# Nanobody substitutions against a bacterial addiction module antitoxin

Target, a bacterial addiction module antitoxin: MPYDLRVDRQVIKDVGHLDPKIFRQVVTRILELGQNPRPHDSEELKAYRDPKVPGRKGFRADQGEYRVLYTVDEARKVVIVFRVAHRHEVYRVT

Starting nanobody, numbered sequentially along the chain: QVQLQESGGGLVQPGGSLRLSCAASGRTSNILIGSWFRQAPGKEREFVAVASWIRDFTFYADSVQGRFTVSRDDAKNTVYLQMNSLKPEDTAVYYCAILAAGGSGNDYAYWGQGTQVTVSS

In silico complex, binder last:
Amino acid sequence: MPYDLRVDRQVIKDVGHLDPKIFRQVVTRILELGQNPRPHDSEELKAYRDPKVPGRKGFRADQGEYRVLYTVDEARKVVIVFRVAHRHEVYRVT
Amino acid sequence: QVQLQESGGGLVQPGGSLRLSCAASGRTSNILIGSWFRQAPGKEREFVAVASWIRDFTFYADSVQGRFTVSRDDAKNTVYLQMNSLKPEDTAVYYCAILAAGGSGNDYAYWGQGTQVTVSS
């Protein structure tokens, strides 16, 4: 039972400058989250505080040097990818 | 809910060609990213091709490079996969996935239900 996968507009900017090979890997990772939002290597962002929905949990999935940051709403079966960031910049965007 | 419908699959001889279509039914806007994946029996789904119309580039899996081409028709909200020089190894269920522009702050990703391609003598 796949989730409704949404992508924050900022993510288009985040991925807009990636080398095509990296872009394909990151986009594939993002699309897969709609099928399985809790892949084995994902991690909960324990300090994440959602600005719109109190208590909504944030997660991170890794793709090479990049991190895909997303939320999961289990009640509504919605995944929202809200940032893609280089591993050195992740804590600045969470 | 928007649904994607793949079509154009079927049985074809080695060396033949097929064109897959991935049409969105319902309310969609401009397709930003179109992609294709495939899954053969007993195997995991694998990447085939992606096109970004944000930056106008395409990228293909090594196994299909030079044989497959991704395109779109914006007026029809349809993404295509032209498959030439087909081989038995291309036999799989083919899935499209798109990212379409949204109205206010989110863009939306959709997966198709799949279409069978069989390449055999």

All structures and binding outcomes here are computed predictions, and none comes from an assay.

## The CDR loops along the target's helices and strand

The first mutant, I33F/R55G/F57L, scores far below the starting design, which is the running best. In that design, CDR1 Ile33 rests against target Phe23 and Val27, CDR2 Phe57 covers target Pro20 and Phe23, and CDR2 Arg55 hydrogen-bonds to the target backbone at Gly16 and Leu18. The mutant has no reliable pose. Glycine cannot supply arginine's side-chain bonds, and the other substitutions reshape the surface facing target Phe23, so any of them could contribute.

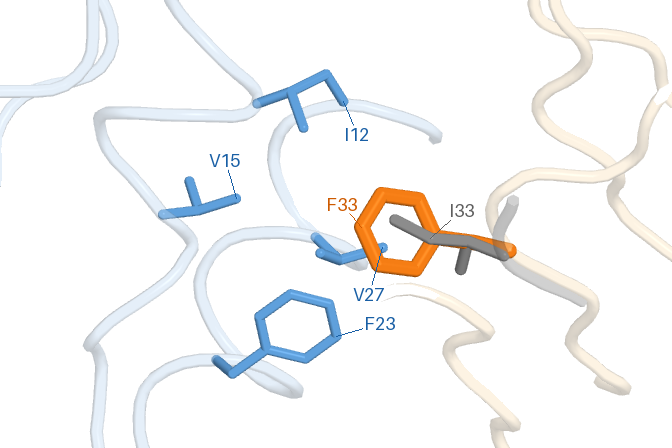
I33F in the mutant laid onto the earlier design's pose, with the old side chain gray, the new one orange and target Ile12, Val15, Phe23 and Val27 blue. Here and below, any dashes link polar atoms that lie close in one sampled model; a bond that most other predictions lack is treated as absent in the text.

With N106E alone, predicted binding is much weaker. CDR3 Asn106 lies against target Arg6, so glutamate might seem a natural partner, yet the complex cannot be modelled with confidence. Target Asp8 and binder Asp107 are close in sequence to this pair, and their negative charges may offset the attraction.

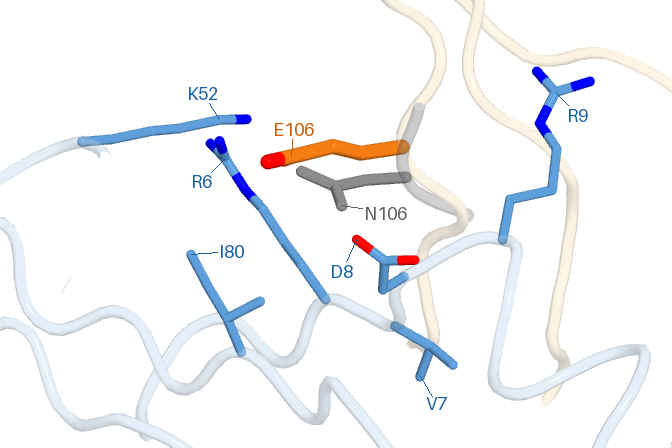
N106E with target Arg6, Val7, Asp8 and Arg9.

F59G/L99R is expected to reduce affinity sharply. CDR2 Phe59 originally lies along target Lys21 and Arg24, whose long side chains offer a ring some nonpolar surface, while CDR3 Leu99 meets target Val7. No dependable pose emerges. Deleting the ring and bringing a charge to a hydrophobic contact are both plausible costs.

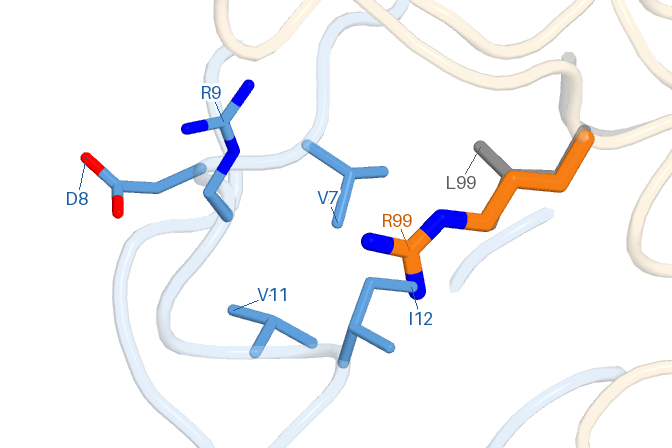
L99R laid onto the earlier design's pose, near target Val7, Arg9 and Ile12.

Y108D/A109K also greatly underperforms in silico. In the running best, CDR3 Tyr108 leans on target Arg6, and Ala109 touches target Leu5 and pairs with it backbone to backbone. The mutant's placement is uncertain, but two charged side chains may be a poor substitute for this close packing along the target's strand.

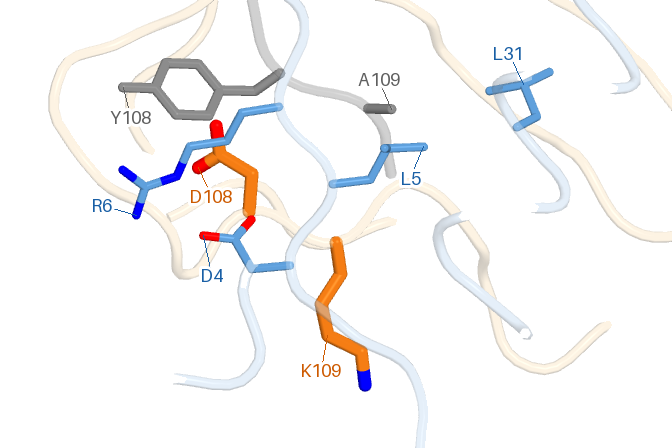
Y108D/A109K laid onto the earlier design's pose, beside target Asp4, Leu5, Arg6 and Leu31.

## CDR2 side chains and the CDR3 edge

For F57Y/I98V/Y108S, the modelled interaction gets weaker. Binder Tyr57 keeps phenylalanine's contacts with target Pro20 and Phe23. CDR3 position 98 loses a marginal contact with target Leu31, and binder Ser108 only grazes target Leu5 and Arg6. A new hydrogen bond from the backbone of binder Gly102 to target Arg9 does not make up the difference. Losing the ring at 108 is a reasonable suspect, though it is not tested alone.

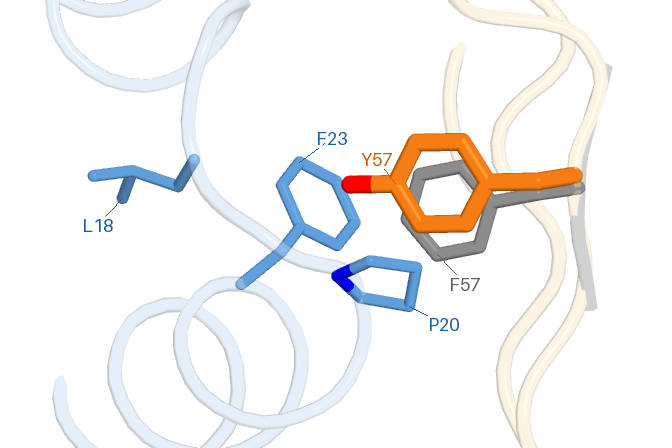
F57Y with target Leu18, Pro20 and Phe23.

Predicted binding is far weaker for S52V/L99Y, which has no trustworthy pose. CDR2 Ser52 normally sits against target Phe23, and binder Leu99 against target Val7. Both replacements are larger, so crowding at either site is a possible explanation.

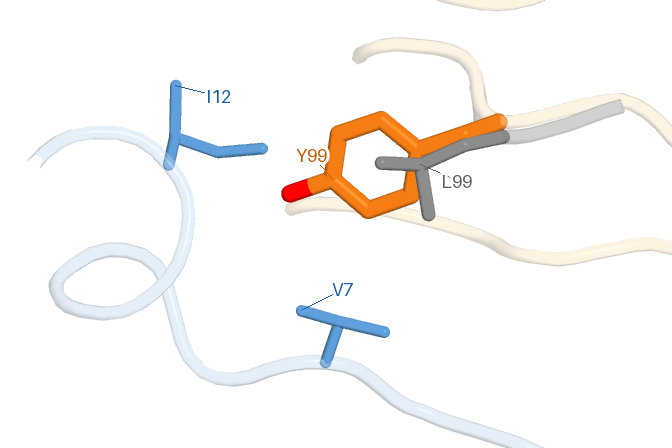
L99Y laid onto the earlier design's pose, near target Val7 and Ile12.

N106D scores far below the running best. Binder Asp106 gives up asparagine's contact with target Arg6 and only brushes target Arg9. The backbone of binder Gly105 still hydrogen-bonds to that arginine, but no longer to its main chain. Aspartate is nearly the same shape as asparagine, which suggests that the added charge unsettles this stretch of CDR3 in its present surroundings.

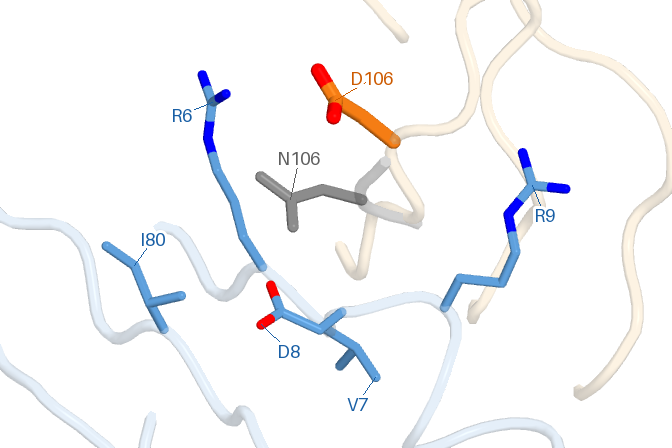
N106D with target Arg6, Val7, Asp8 and Arg9.

## CDR1 and CDR2 around the target's Phe23 helix

I33N/F57T/F59W is expected to reduce affinity greatly. It puts small polar residues where binder Ile33 and Phe57 cover target Phe23, and enlarges the ring beside target Lys21 and Arg24. With no reliable pose to inspect, the loss of hydrophobic cover is a likely but unproven cause.

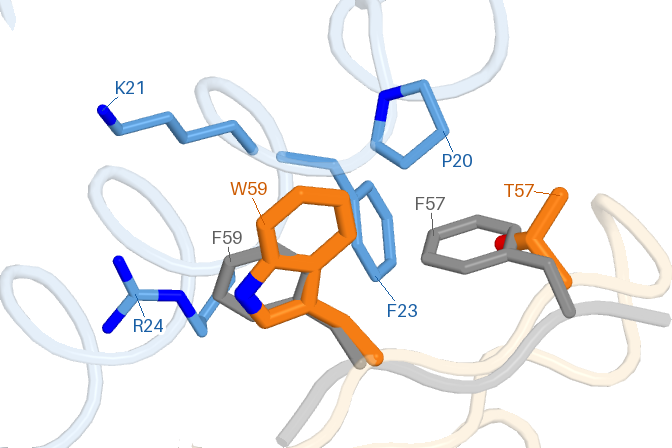
F57T/F59W with target Pro20, Lys21, Phe23 and Arg24.

The mutant I33T/F59L/S104T likewise underperforms in silico by a wide margin, and its binding mode is unresolved. Threonine makes binder position 33 more polar against target Phe23 and Val27, while leucine removes the ring at 59. CDR3 Ser104 has only a glancing contact with target Arg9 to lose, but none of the substitutions can be singled out.

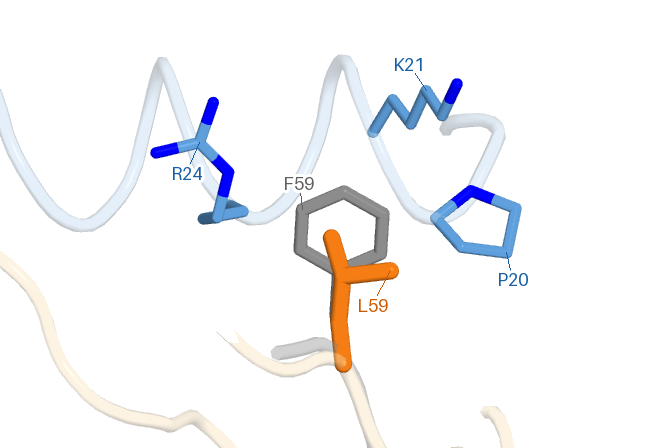
F59L with target Pro20, Lys21 and Arg24.

With I33L/R55A, the modelled interaction gets much weaker, again without a credible pose. Leucine preserves the hydrophobic character of binder position 33, though with different branching. Alanine cannot replace the hydrogen bonds from binder Arg55 to the backbone of target Gly16 and Leu18. That is the more obvious chemical loss, but the shape of Ile33 could matter too.

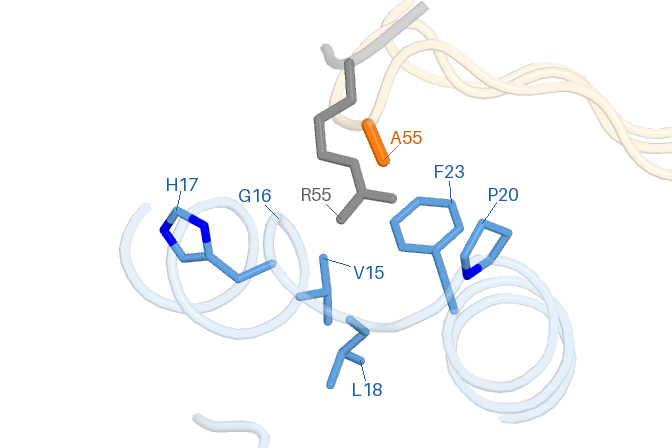
R55A with target Gly16, His17, Leu18 and Phe23.

S52I on its own scores far below the running best. Binder Ser52 touches target Phe23, and although isoleucine seems chemically suited to an aromatic neighbour, no convincing complex forms in the prediction. Together with the earlier valine mutant, this suggests there is little room for a branched side chain here.

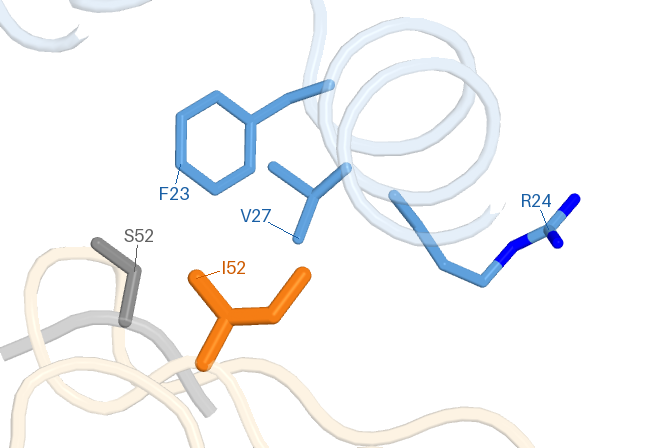
S52I with target Phe23, Arg24 and Val27.

T28I is expected to enhance affinity greatly, and becomes the running best. Neither threonine nor isoleucine at this CDR1 position makes lasting contact with the target, so contacts do not explain the gain. An effect on the loop's conformation is possible. Binder Ile28 is carried forward.

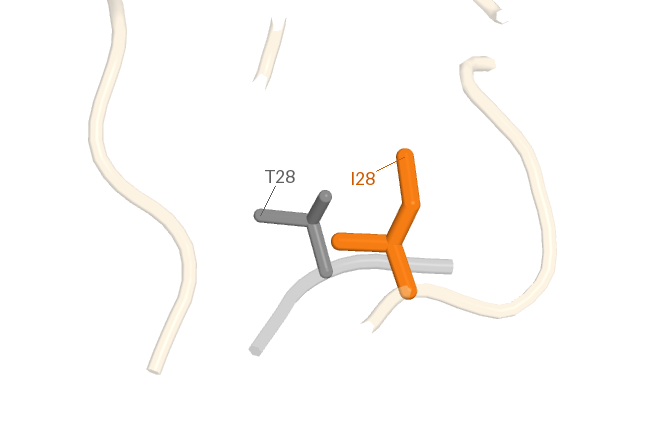
T28I, with no target residue close enough to be drawn.

Built on that design, R55Q/F59G/A97G has much weaker predicted binding. Binder Gln55 keeps the hydrogen bond to target Gly16 and touches target Phe23, but misses the bond to target Leu18. Binder Gly59 abandons the contacts Phe59 makes in the running best with target Pro20, Lys21 and Arg24, and CDR3 Gly97 hardly reaches target Leu31, which Ala97 sits against. Binder Asn106 also leaves target Arg6, while framework Arg45 picks up target Gln35. The interface appears thinned in several places at once.

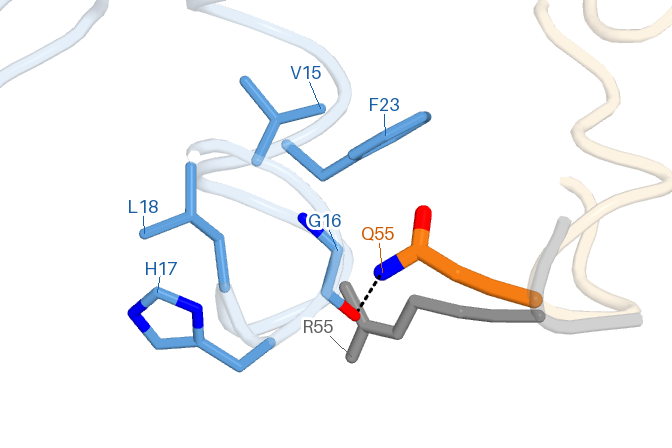
R55Q with target Gly16, His17, Leu18 and Phe23.

## The target's N-terminal strand and nearby hydrophobic surface

I54F/F59W/N106E underperforms the running best in silico. CDR2 Phe54 retains isoleucine's contact with target Ile12 and adds target Phe23, which binder Arg55 now touches too. Binder Trp59 covers the same residues as Phe59. Binder Glu106 forms a salt bridge with target Arg6, but loses asparagine's contact with target Val7 and comes close to target Asp8. Repulsion there may cancel the benefit, although the larger rings could also carry a cost.

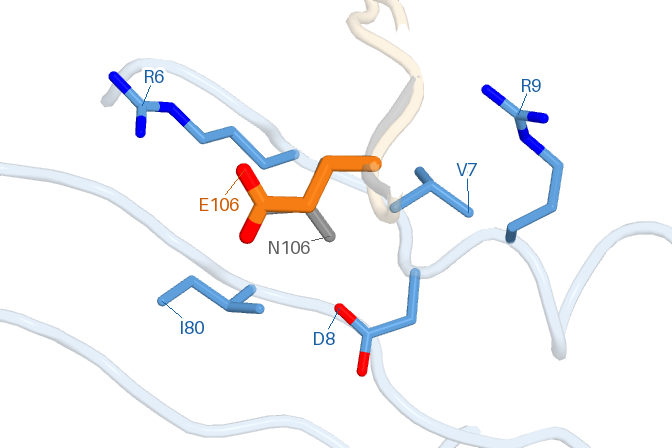
N106E with target Arg6, Val7, Asp8 and Arg9.

With L99I/A101T, the modelled interaction gets stronger, and both substitutions join the running best. Binder Ile99 keeps leucine's contact with target Val7 and also reaches target Leu31. CDR3 position 101 stays clear of the target as either residue, and the main-chain bond between binder Gly105 and target Arg9 disappears. A better hydrophobic fit at 99 would agree with the poor showing of the arginine and tyrosine mutants, but an indirect contribution from Thr101 cannot be excluded.

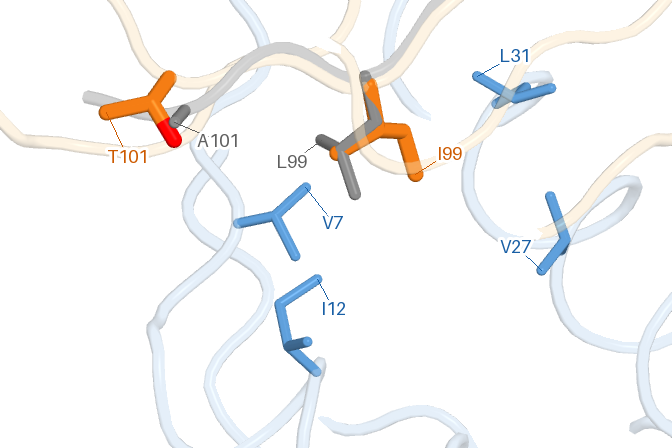
L99I/A101T with target Val7, Ile12, Val27 and Leu31.

F59I/Y108W scores about level with the running best and is not carried forward. Binder Ile59 holds on to target Pro20 and Arg24 but lets go of Lys21. Binder Trp108 spreads beyond tyrosine's contact with target Arg6 to reach Asp4, Leu5 and Val78. A loss at one site may balance a gain at the other, or both substitutions may be neutral.

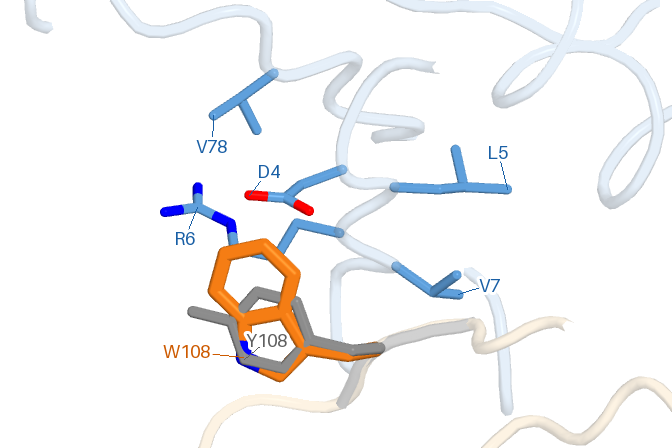
Y108W with target Asp4, Leu5, Arg6 and Val78.

G34A/N106E/D107I outperforms the running best in silico, and all three substitutions are kept. CDR3 Ile107 preserves aspartate's backbone pairing and contact with target Val7, and extends to target Arg9 and Ile12, while binder Ile99 loses touch with target Val7. Binder Glu106 only skims target Arg6, and CDR1 position 34 remains out of contact. Replacing an acid with a hydrophobic side chain beside target Val7 and Ile12 is the likeliest source of the gain. Removing that neighbouring charge may also make Glu106 tolerable, though neither idea is tested separately.

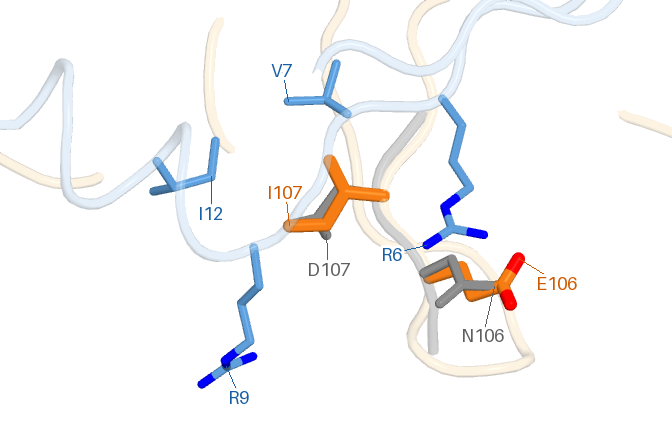
N106E/D107I with target Arg6, Val7, Arg9 and Ile12.

## The whole interface

The best design overall carries T28I/G34A/L99I/A101T/N106E/D107I. Its predicted binding is far stronger than that of the starting design, and its interface is modelled with confidence.

Final nanobody: QVQLQESGGGLVQPGGSLRLSCAASGRISNILIASWFRQAPGKEREFVAVASWIRDFTFYADSVQGRFTVSRDDAKNTVYLQMNSLKPEDTAVYYCAIIATGGSGEIYAYWGQGTQVTVSS

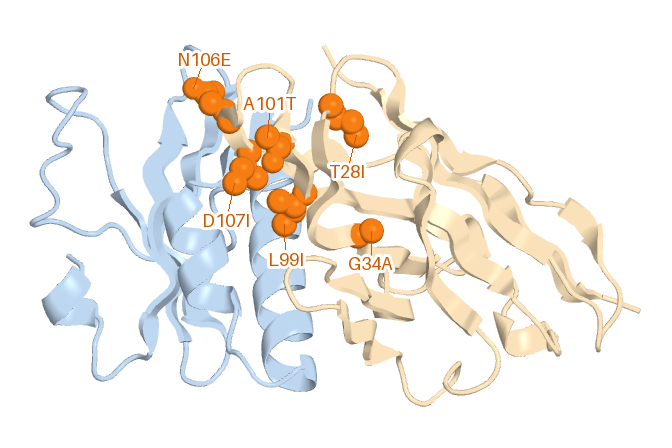
The whole final complex, with the target pale blue, the binder pale orange and the side chains that differ from the start as orange spheres.

Along the target's strand, the predictions favor backbone pairing from binder positions 107 and 109 to target Val7 and Leu5. They also favor isoleucine at 107, reaching target Ile12, and an aromatic residue at 108 against target Arg6. Target Leu31 is met by nonpolar side chains: binder Ala97 and Ile99, plus framework Phe37 and Trp111, the last also hydrogen-bonding to its backbone. The framework residues are never varied, so their importance rests on modelled contacts alone.

Around target Phe23, the favored arrangement is binder Ile33, a small Ser52 and a ring at 57, with Arg55 bonding to the backbone of the target's nearby turn. Position 59 appears to need hydrophobic bulk against target Pro20 and Arg24, from phenylalanine or possibly isoleucine. Binder Ile28 is worth keeping despite its lack of contact.

The predictions argue most directly against isoleucine at binder position 52 and against an acid at 106 while Asp107 remains. On weaker evidence from combined substitutions, they also discourage polar residues at 33, shortening Arg55, glycine at 59, charged or aromatic residues at 99, and small polar residues at 108.